The target is a bacterial Lrp/AsnC family leucine-responsive transcriptional regulator.

Target sequence: MTNKQITLDETDIRLLNALWNSGRATLAELGKDCGLSAPGVADRLRRLERNGVILGYAPRIGLAAAGFGLTAFVEITLGHPSFREAFLDLAASLPEIRECHHVTGSSDYLLKVVCSGTAHLEELISERLKGCPGVAASRTSVVLSTPKDRPDAPLPDRP

Starting antibody Fv, numbered sequentially along each chain: VH: QVQLVQSGAEVKKPGSSVKVSCKASGYEFAFYQLNWVRQAPGQGLEWMGRIFLFAKITDYNGKFKGRVTITADKSTSTAYMELSSLRSEDTAVYYCARLRAYLPYFDYWGQGTLVTVSS VL: DIVMTQTPLSLPVTPGEPASISCRSSKSLIDNNGYNRLYWYLQKPGQSPQLLIYQASNRASGVPDRFSGSGSGTDFTLKISRVEAEDVGVYYCAQGLYYPATFGGGTKVEIK

Folding the sequences together gives this model.
């Protein structure tokens, strides 16, 4: 991983928090929050984007409202390291797989999957994940509820 | 050794169709994406679409809207790209290429198939 | 679609001299893991493209160390420290972060 690490100043943190709270805020609105002109905000945002601090802008989607009523975490164990690339290619290609993590412990990968329901999850697990060569075991934990879901970075609330 | 072997050059008239084949060997055909990329004379590379049999995915570059059909036959490890309603600007070398989806780059390419569209 | 702009379009070189090719993307190519999804291909005369550099800076297997890639975000560079006769051909940058995948217009490297 070749991330360029930069130091975030107080204005950067205020911009990032403001965008988290209102992703459609105008440059002028952000400037009022941060004490900058609209061009000043634009310059800062471009730097944050260029340096990889801001990876993009996207809506947060309500999964239940969009018809995705089931979330699960799937632990995958590969039988041998030689199967790693084929498994990762599959995981990268399946839209139901929202996250794929190489983890420590007894399993090799932890997947976050989003499905429409149990029939959809069964097909994904049984046919596509277990059908992948080299998957020796899988263990699925279905999410019953999500009391907290904050995917952003733990930035200070106010600098 | 991974190989992608394409069908031979074709000369076609405007308005007709062409179907280029790409036979894969040396790997598990169904578990990798196969992509089609073309190169007009003196021009750069342009992605056309892909097929991934195991995941049941077929996607197309919207630029070709409705003119490109990509299929594959698992039993012969062969993919096909059909381009319809041919125009003179479709004259190009057409390549198939295998994608490493995790790192997304094309690691193996076919030899190319020249398709010439002339009246 | 993401526009990939290469400069120069043509690069005549004397063998043994360095060469440098620039690629600019219309949008940042940094992914969620901090990797730059930028790739360099070489198409030698009469051949299909072959991968030289993946993820901006990593040499593909079998690629000589005279080839190096650098850059991040929107601006990338391929360098050949000492050009050899076998290095002639057209070099393409490509992005693999956004759909559809797109290529630069190419840079023709030739011996003068």
């Amino acid at each position: 991983m070749t991330n360029k690490q930069i130091t975030l100043d107080e204005t950067d943190i205020r911009l990032l928090n403001a965008l988290w709270n209102s992703g459609r805020a105008t440059l002028a609105e952000l400037g009022k929050d941060c004490g900058l002109s609209a061009p000043g905000v634009a310059d800062r945002l471009r730097r944050l984007e260029r340096n990889g601090v801001i990876l993009g802008y996207a809506p947060r989607i309500g999964l239940a409202a969009a018809g995705f009523g089931l979330t699960a975490f799937v632990e995958i164990t590969l039988g041998h390291p030689s199967f790693r690339e084929a498994f990762l290619d599959l995981a990268a290609s399946l839209p139901e797989i929202r996250e794929c993590h190489h983890v420590t412990g007894s399993s090799d990968y932890l997947l976050k999957v989003v499905c429409s329901g149990t029939a959809h999850l069964e097909e994904l697990i049984s046919e596509r994940l277990k059908g992948c060569p080299g998957v020796a075991a899988s263990r699925t934990s279905v999410v019953l509820s999500t009391p907290k879901d904050r995917p952003d970075a733990p930035l200070p609330d106010r600098p | 050794q991974v190989q992608l072997v394409q069908s031979g050059a074709e000369v076609k008239k405007p308005g007709s169709s062409v179907k280029v084949s790409c036979k894969a060997s040396g790997y598990e055909f169904a578990f990798y994406q196969l992509n089609w990329v073309r190169q007009a004379p003196g021009q750069g590379l342009e992605w056309m679409g892909r097929i991934f049999l195991f995941a049941k995915i077929t996607d197309y570059n919207g630029k070709f809207k409705g003119r490109v059909t990509i299929t594959a036959d698992k039993s012969t490890s062969t993919a096909y790209m059909e381009l319809s309603s041919l125009r003179s600007e479709d004259t190009a070398v057409y390549y198939c290429a295998r994608l490493r989806a995790y790192l997304p780059y094309f690691d193996y390419w076919g030899q190319g198939t020249l398709v010439t569209v002339s009246s | 679609d993401i526009v990939m702009t290469q400069t120069p379009l043509s690069l005549p070189v004397t063998p043994g001299e360095p060469a440098s090719i620039s690629c600019r993307s219309s949008k940042s190519l940094i992914d969620n893991n901090g990797y730059n999804r930028l790739y360099w291909y070489l198409q030698k005369p009469g051949q299909s493209p072959q991968l030289l550099i993946y993820q901006a800076s990593n040499r593909a297997s079998g690629v000589p160390d005279r080839f190096s890639g650098s850059g991040s975000g929107t601006d990338f560079t391929l360098k050949i420290s000492r050009v050899e006769a076998e290095d002639v051909g057209v070099y393409y940058c490509a992005q693999g972060l956004y759909y559809p995948a797109t290529f630069g217009g190419g840079t023709k490297v030739e011996i003068k």

All structures and changes in binding described here come from computation, not from experiment.

## Mutant 1: heavy-chain 54

Heavy-chain Phe54, in CDR-H2, rests against the target's Leu90, Arg128, Gly131 and Cys132. With the starting design as the reference, what does p.Phe54Ile do?

Prediction: Affinity rises. Ile54 keeps only the Gly131 contact, while nearby heavy-chain Lys56 gains a salt bridge to target Glu123 and leans on Arg128. A smaller hydrophobic side chain may let the loop settle more favorably. This mutant becomes the reference.

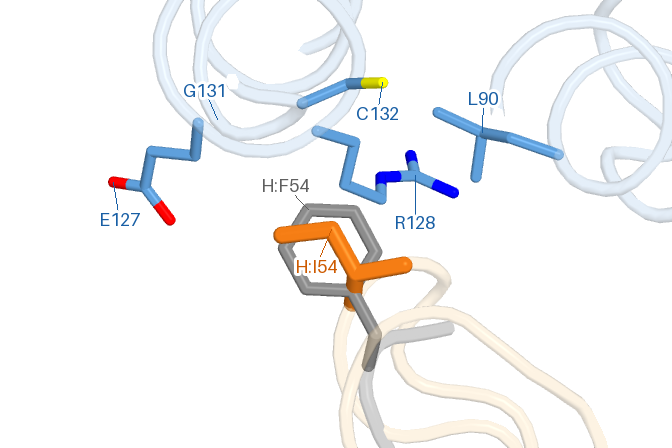
Heavy-chain p.Phe54Ile near target Leu90, Arg128, Gly131 and Cys132, with the old side chain gray, the new one orange and target residues blue. Dashes in these pictures mark polar contacts in a single prediction; the description keeps to bonds found in a majority of the models.

## Mutant 2: light-chain 36

Light-chain Asn36, in CDR-L1, grazes target Thr2. How does the negative charge of p.Asn36Asp affect binding?

Prediction: Affinity holds about level, and the reference stays. Asp36 has no lasting target contact, although heavy-chain Tyr32 now meets target Ala86. The original touch probably contributed little.

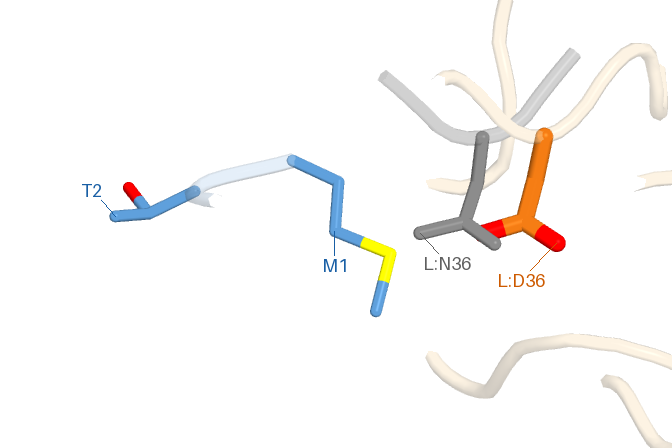
Light-chain p.Asn36Asp near target Met1 and Thr2.

## Mutant 3: heavy-chain 52

Heavy-chain Phe52, in CDR-H2, lies against target Asp89, Leu90 and Ser93. What follows from p.Phe52Lys?

Prediction: Affinity falls sharply, and the edit is dropped. The complex cannot be modelled with confidence, so the new contacts are unknown. A flexible, charged chain is presumably a poor substitute for the flat ring, even with Asp89 nearby.

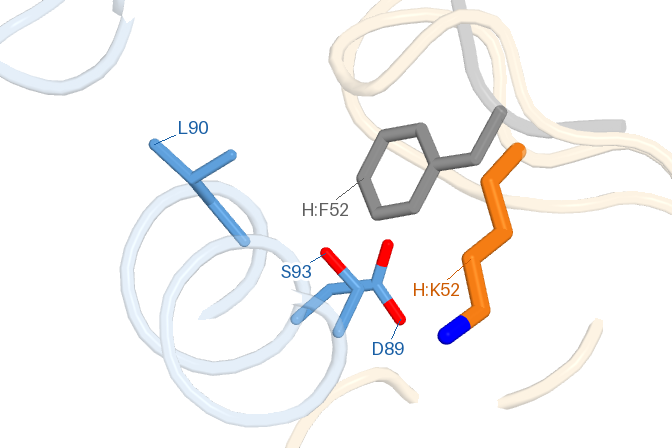
Heavy-chain p.Phe52Lys with target Asp89, Leu90 and Ser93.

## Mutant 4: light-chain 34

Light-chain Gly34, in CDR-L1, only brushes target Met1 and Thr2. What happens when p.Gly34His adds a side chain?

Prediction: Binding is essentially unchanged, so the reference stands. His34 just reaches target Gly52, suggesting that there is room for the ring but little for it to grip.

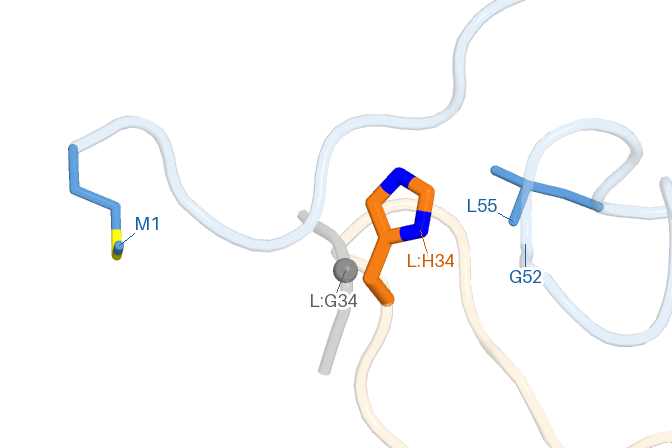
Light-chain p.Gly34His near target Met1, Gly52 and Leu55.

## Mutant 5: heavy-chain 31 and 102

Heavy-chain Phe31, in CDR-H1, contacts target Pro133. Heavy-chain Tyr102, in CDR-H3, sits against target Leu88 and Asp89 and hydrogen-bonds to Asp89 through its backbone. How does p.Phe31Leu/p.Tyr102His fare?

Prediction: The pair is expected to improve binding, and both edits enter the reference. Leu31 touches Ala86 as well as Pro133. His102 retains the tyrosine's contacts, adds packing against Glu85, and hydrogen-bonds to Glu85 and Asp89. Histidine plausibly suits this acidic patch, but neither edit can be credited alone.

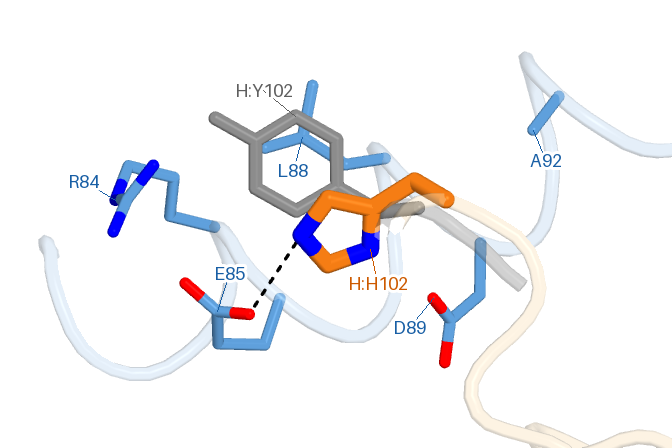
Heavy-chain p.Tyr102His with target Glu85, Leu88 and Asp89.

## Mutant 6: heavy-chain 99

Heavy-chain Leu99, in CDR-H3, makes only glancing contact with target Asp89. What is the effect of p.Leu99Lys?

Prediction: Affinity drops steeply, and leucine stays. Lys99 finds no steady partner on the target. Heavy-chain Lys56 and His102 also lose their packing against target Arg128 and Asp89, respectively. Position 99 may support the loop from within, where a charge would be costly.

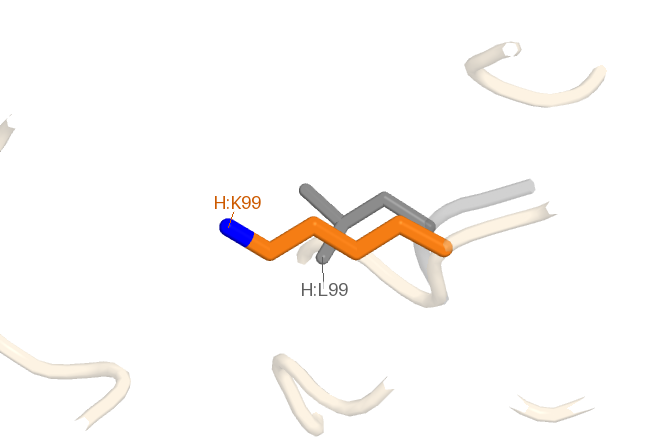
Heavy-chain p.Leu99Lys, with no target residue close enough to draw.

## Mutant 7: light-chain 33

Light-chain Asn33, in CDR-L1, has no persistent contact with the target. Does p.Asn33Lys alter binding?

Prediction: Affinity hardly moves, and the edit is not kept. Lys33 skims target Leu55, which light-chain Ile30 stops packing against, while heavy-chain Arg100 gains packing on target Glu85. Position 33 seems too peripheral to matter much.

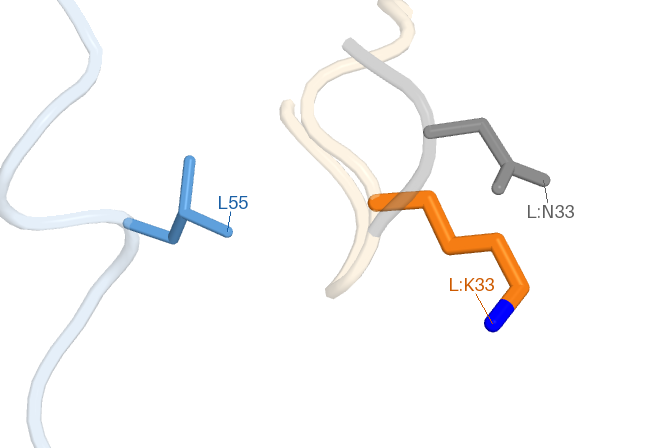
Light-chain p.Asn33Lys near target Leu55.

## Mutant 8: heavy-chain 54

In the current reference, heavy-chain Ile54 touches target Gly131 and Cys132. What does p.Ile54Tyr, a ring with a hydroxyl, bring?

Prediction: The edit is expected to impair binding, so Ile54 remains. Tyr54 also reaches Leu90 and Arg128, and hydrogen-bonds to the backbone of Arg128, Gly131 and Cys132. However, heavy-chain Phe52 loses its packing on target Asp89, as does heavy-chain Lys56 on Arg128. Both aromatics trail isoleucine despite touching more, which suggests that a ring here displaces its neighbors.

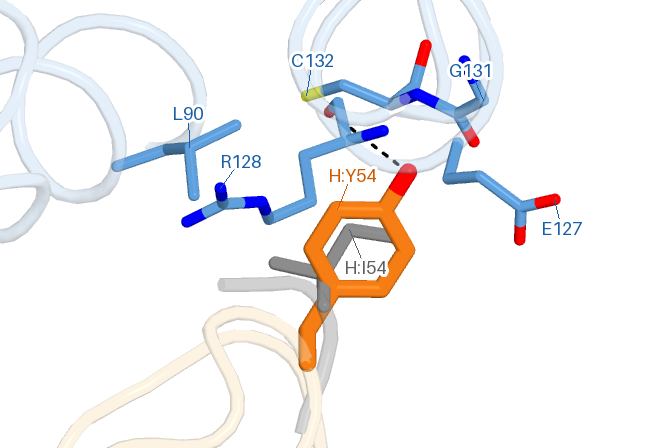
Heavy-chain p.Ile54Tyr with target Leu90, Arg128, Gly131 and Cys132.

## Mutant 9: heavy-chain 99

Heavy-chain Leu99 still only grazes target Asp89. How does the bulkier p.Leu99Phe compare?

Prediction: Affinity rises markedly, giving a new reference. The contacts do not explain it: Phe99 also just grazes Asp89, and heavy-chain Ala55 and His102 lose packing against target Leu94 and Asp89, respectively. Given the lysine result, a larger hydrophobic group may brace CDR-H3 better.

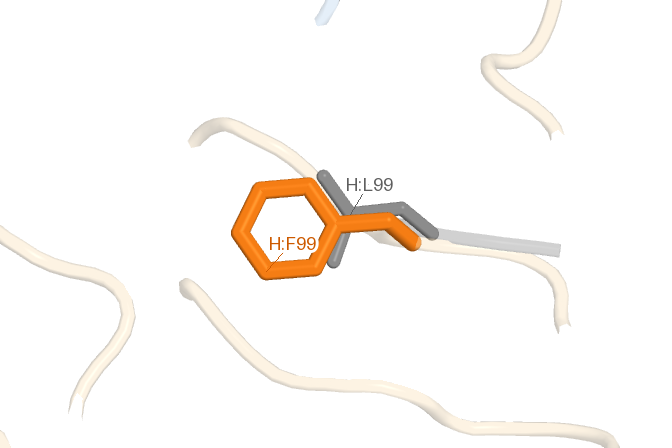
Heavy-chain p.Leu99Phe, with no target residue within drawing range.

## Mutant 10: heavy-chain 52

Heavy-chain Phe52 covers target Asp89, Leu90 and Ser93. What comes of enlarging its ring with p.Phe52Trp?

Prediction: A large loss of affinity follows, and phenylalanine is retained. Trp52 keeps Asp89 and Ser93 but misses Leu90. Heavy-chain His102 regains packing on Asp89, yet heavy-chain Gln33 loses its hydrogen bond to Ser93, and heavy-chain Ile57 and Lys56 slip off Ser93 and target Arg128, respectively. The indole is probably too large for the space.

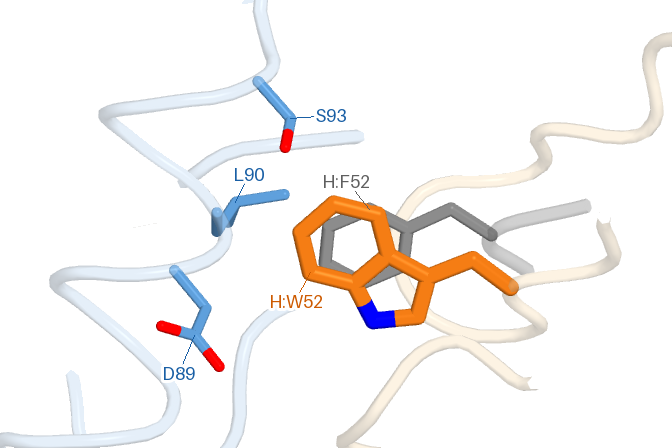
Heavy-chain p.Phe52Trp with target Asp89, Leu90 and Ser93.

## Mutant 11: heavy-chain 31 and 100

Heavy-chain Leu31 contacts target Ala86 and Pro133, while heavy-chain Arg100, in CDR-H3, forms salt bridges with target Glu85 and Asp89. What is the result of p.Leu31Ile/p.Arg100Lys?

Prediction: Binding is expected to suffer badly, and neither edit is kept. Ile31 preserves the leucine's contacts, but Lys100 pairs only with Glu85. Arginine's broad guanidinium can span neighboring carboxylates more readily than lysine's amine. That makes the lost bridge the likelier cause, though the edits are not separated.

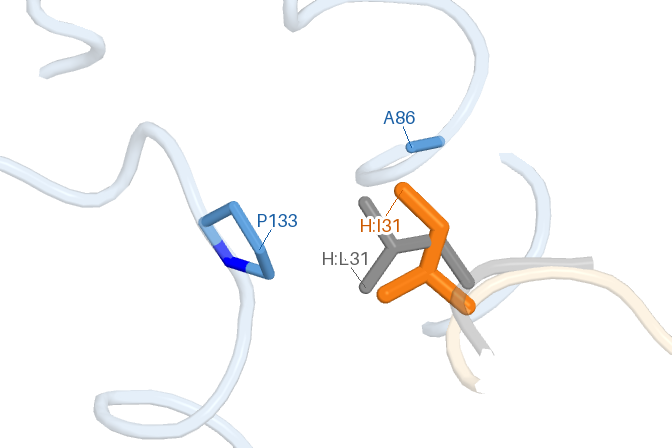
Heavy-chain p.Leu31Ile with target Ala86 and Pro133.

## Mutant 12: heavy-chain 52 and 101

Heavy-chain Phe52 meets target Asp89, Leu90 and Ser93. Heavy-chain Ala101, in CDR-H3, nestles against Asp89 and bonds to it through its backbone. Which way does p.Phe52Leu/p.Ala101Val move affinity?

Prediction: Affinity falls, leaving the reference in place. Val101 keeps the alanine's contacts and adds target Ala92, and heavy-chain Ile54 reaches Leu90. Leu52, however, scarcely touches Ser93. Heavy-chain Gln33 loses its bond to Ser93, and heavy-chain Lys56 its packing on target Arg128. Leucine may underfill the site, although valine's share is unknown.

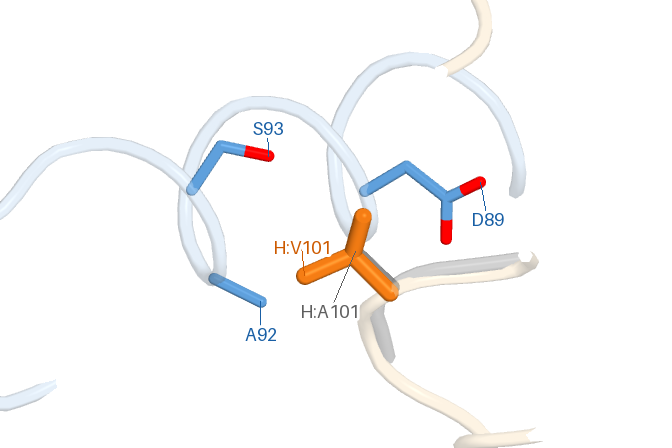
Heavy-chain p.Ala101Val with target Asp89, Ala92 and Ser93.

## Mutant 13: heavy-chain 55 and 100

Heavy-chain Ala55, in CDR-H2, lightly touches target Leu90, Leu94 and Arg128, and heavy-chain Arg100 bridges target Glu85 and Asp89. What does p.Ala55Asp/p.Arg100Lys do?

Prediction: Affinity declines severely, and both edits are discarded. No reliable model of the complex emerges. A carboxylate beside the leucines could be unfavorable, and lysine may again replace arginine poorly, but the blame cannot be divided.

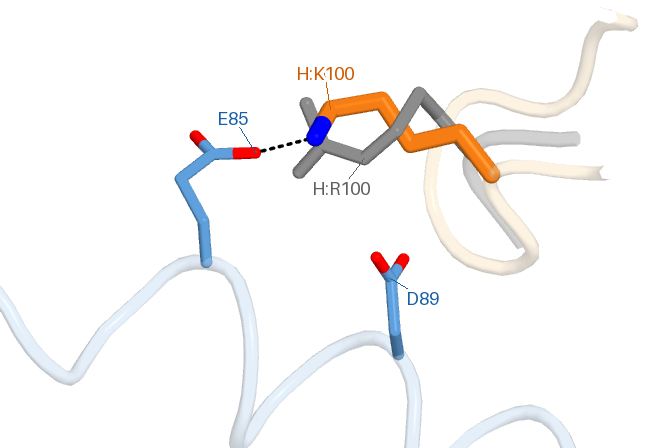
Heavy-chain p.Arg100Lys with target Glu85 and Asp89.

## Mutant 14: heavy-chain 102 and light-chain 33

Heavy-chain His102 hydrogen-bonds to target Glu85 and Asp89 and rests on Glu85 and Leu88. Light-chain Asn33 now brushes target Met1 and Asn3. How does heavy-chain p.His102Ile/light-chain p.Asn33Lys perform?

Prediction: The combination is expected to impair binding and is set aside. Ile102 contacts Leu88 and Ala92 and keeps the backbone bond to Asp89, but its side chain cannot hydrogen-bond. Lys33 has no stable contact, and light-chain Ile30 leaves target Gly52. Since p.Asn33Lys alone was neutral in an earlier reference, losing histidine is the more probable cause.

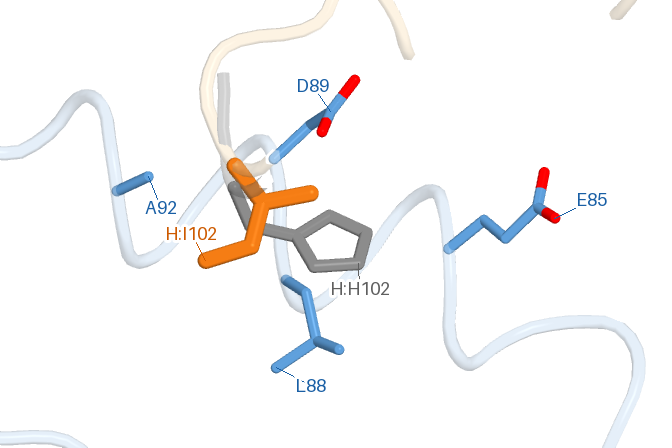
Heavy-chain p.His102Ile with target Glu85, Leu88, Asp89 and Ala92.

## Mutant 15: heavy-chain 100

Heavy-chain Arg100 pairs its charge with target Glu85 and Asp89. What happens with p.Arg100His alone?

Prediction: Affinity falls a long way, so arginine stays. His100 lies against Glu85 and hydrogen-bonds to Asp89, but the salt bridges vanish. Shorter and mostly uncharged, histidine apparently lacks the reach and charge these acids favor.

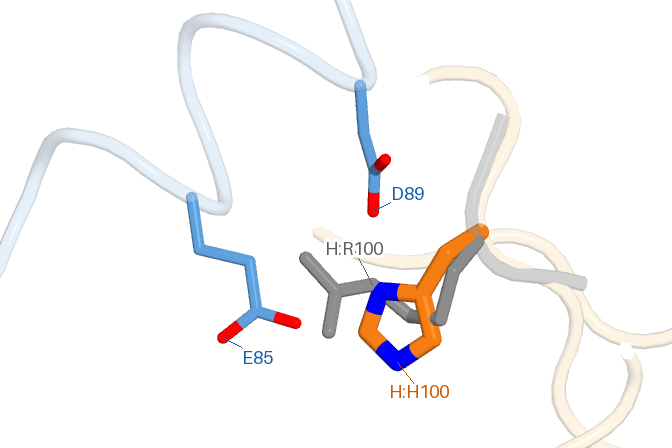
Heavy-chain p.Arg100His with target Glu85 and Asp89.

## Mutant 16: heavy-chain 56 and light-chain 28

Heavy-chain Lys56, in CDR-H2, forms salt bridges with target Glu123 and Glu127 and leans on Arg128. Light-chain Ser28, in CDR-L1, skims target Glu49 and Leu55. What is the effect of heavy-chain p.Lys56Ser/light-chain p.Ser28Gly?

Prediction: Affinity decreases, and the reference is unchanged. Ser56 only grazes Arg128, and Gly28 makes no lasting contact. The missing salt bridges are the simplest explanation, although glycine might also loosen CDR-L1.

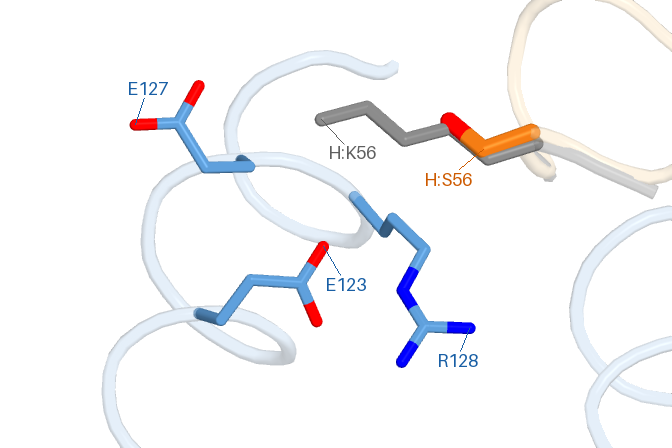
Heavy-chain p.Lys56Ser with target Glu123, Glu127 and Arg128.

## What the target favors

The best design is mutant 9, carrying heavy-chain p.Phe31Leu/p.Phe54Ile/p.Leu99Phe/p.Tyr102His. Its interface is modelled with confidence, and its predicted affinity is far above that of the starting design.

Final sequences: VH: QVQLVQSGAEVKKPGSSVKVSCKASGYEFALYQLNWVRQAPGQGLEWMGRIFLIAKITDYNGKFKGRVTITADKSTSTAYMELSSLRSEDTAVYYCARFRAHLPYFDYWGQGTLVTVSS VL: DIVMTQTPLSLPVTPGEPASISCRSSKSLIDNNGYNRLYWYLQKPGQSPQLLIYQASNRASGVPDRFSGSGSGTDFTLKISRVEAEDVGVYYCAQGLYYPATFGGGTKVEIK

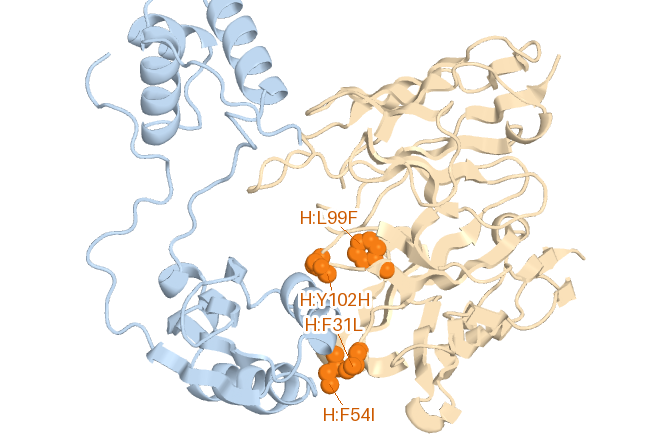
The whole final complex, with the target pale blue, the binder pale orange and side chains that differ from the start as orange spheres.

The predictions favor a binder that grips the target helix running from Glu85 to Ser93. On the heavy chain, Arg100 bridges the acids Glu85 and Asp89, His102 hydrogen-bonds to them, and the backbone at 101 and 102 also holds Asp89. Heavy-chain position 52 prefers phenylalanine against Leu90 and Ser93, with Gln33 bonding to Ser93. Phenylalanine is also favored at heavy-chain 99, probably as internal support.

Around this core, the models prefer compact heavy-chain Ile54 against target Gly131 and Cys132, and positively charged heavy-chain Lys56 facing target Glu123 and Glu127. Heavy-chain Leu31 fits against target Ala86 and Pro133, though its own benefit is unproven. Light-chain Ile30, Tyr35 and Asn36 touch target Gly52, Leu55, Met1 and Thr2, but single edits in that loop make little predicted difference.

On the heavy chain, the predictions argue against lysine at 52 or 99, tryptophan at 52, aromatics at 54 and replacing Arg100. Less firmly, they discourage giving up the polar side chains at 56 and 102 that engage the target's acids.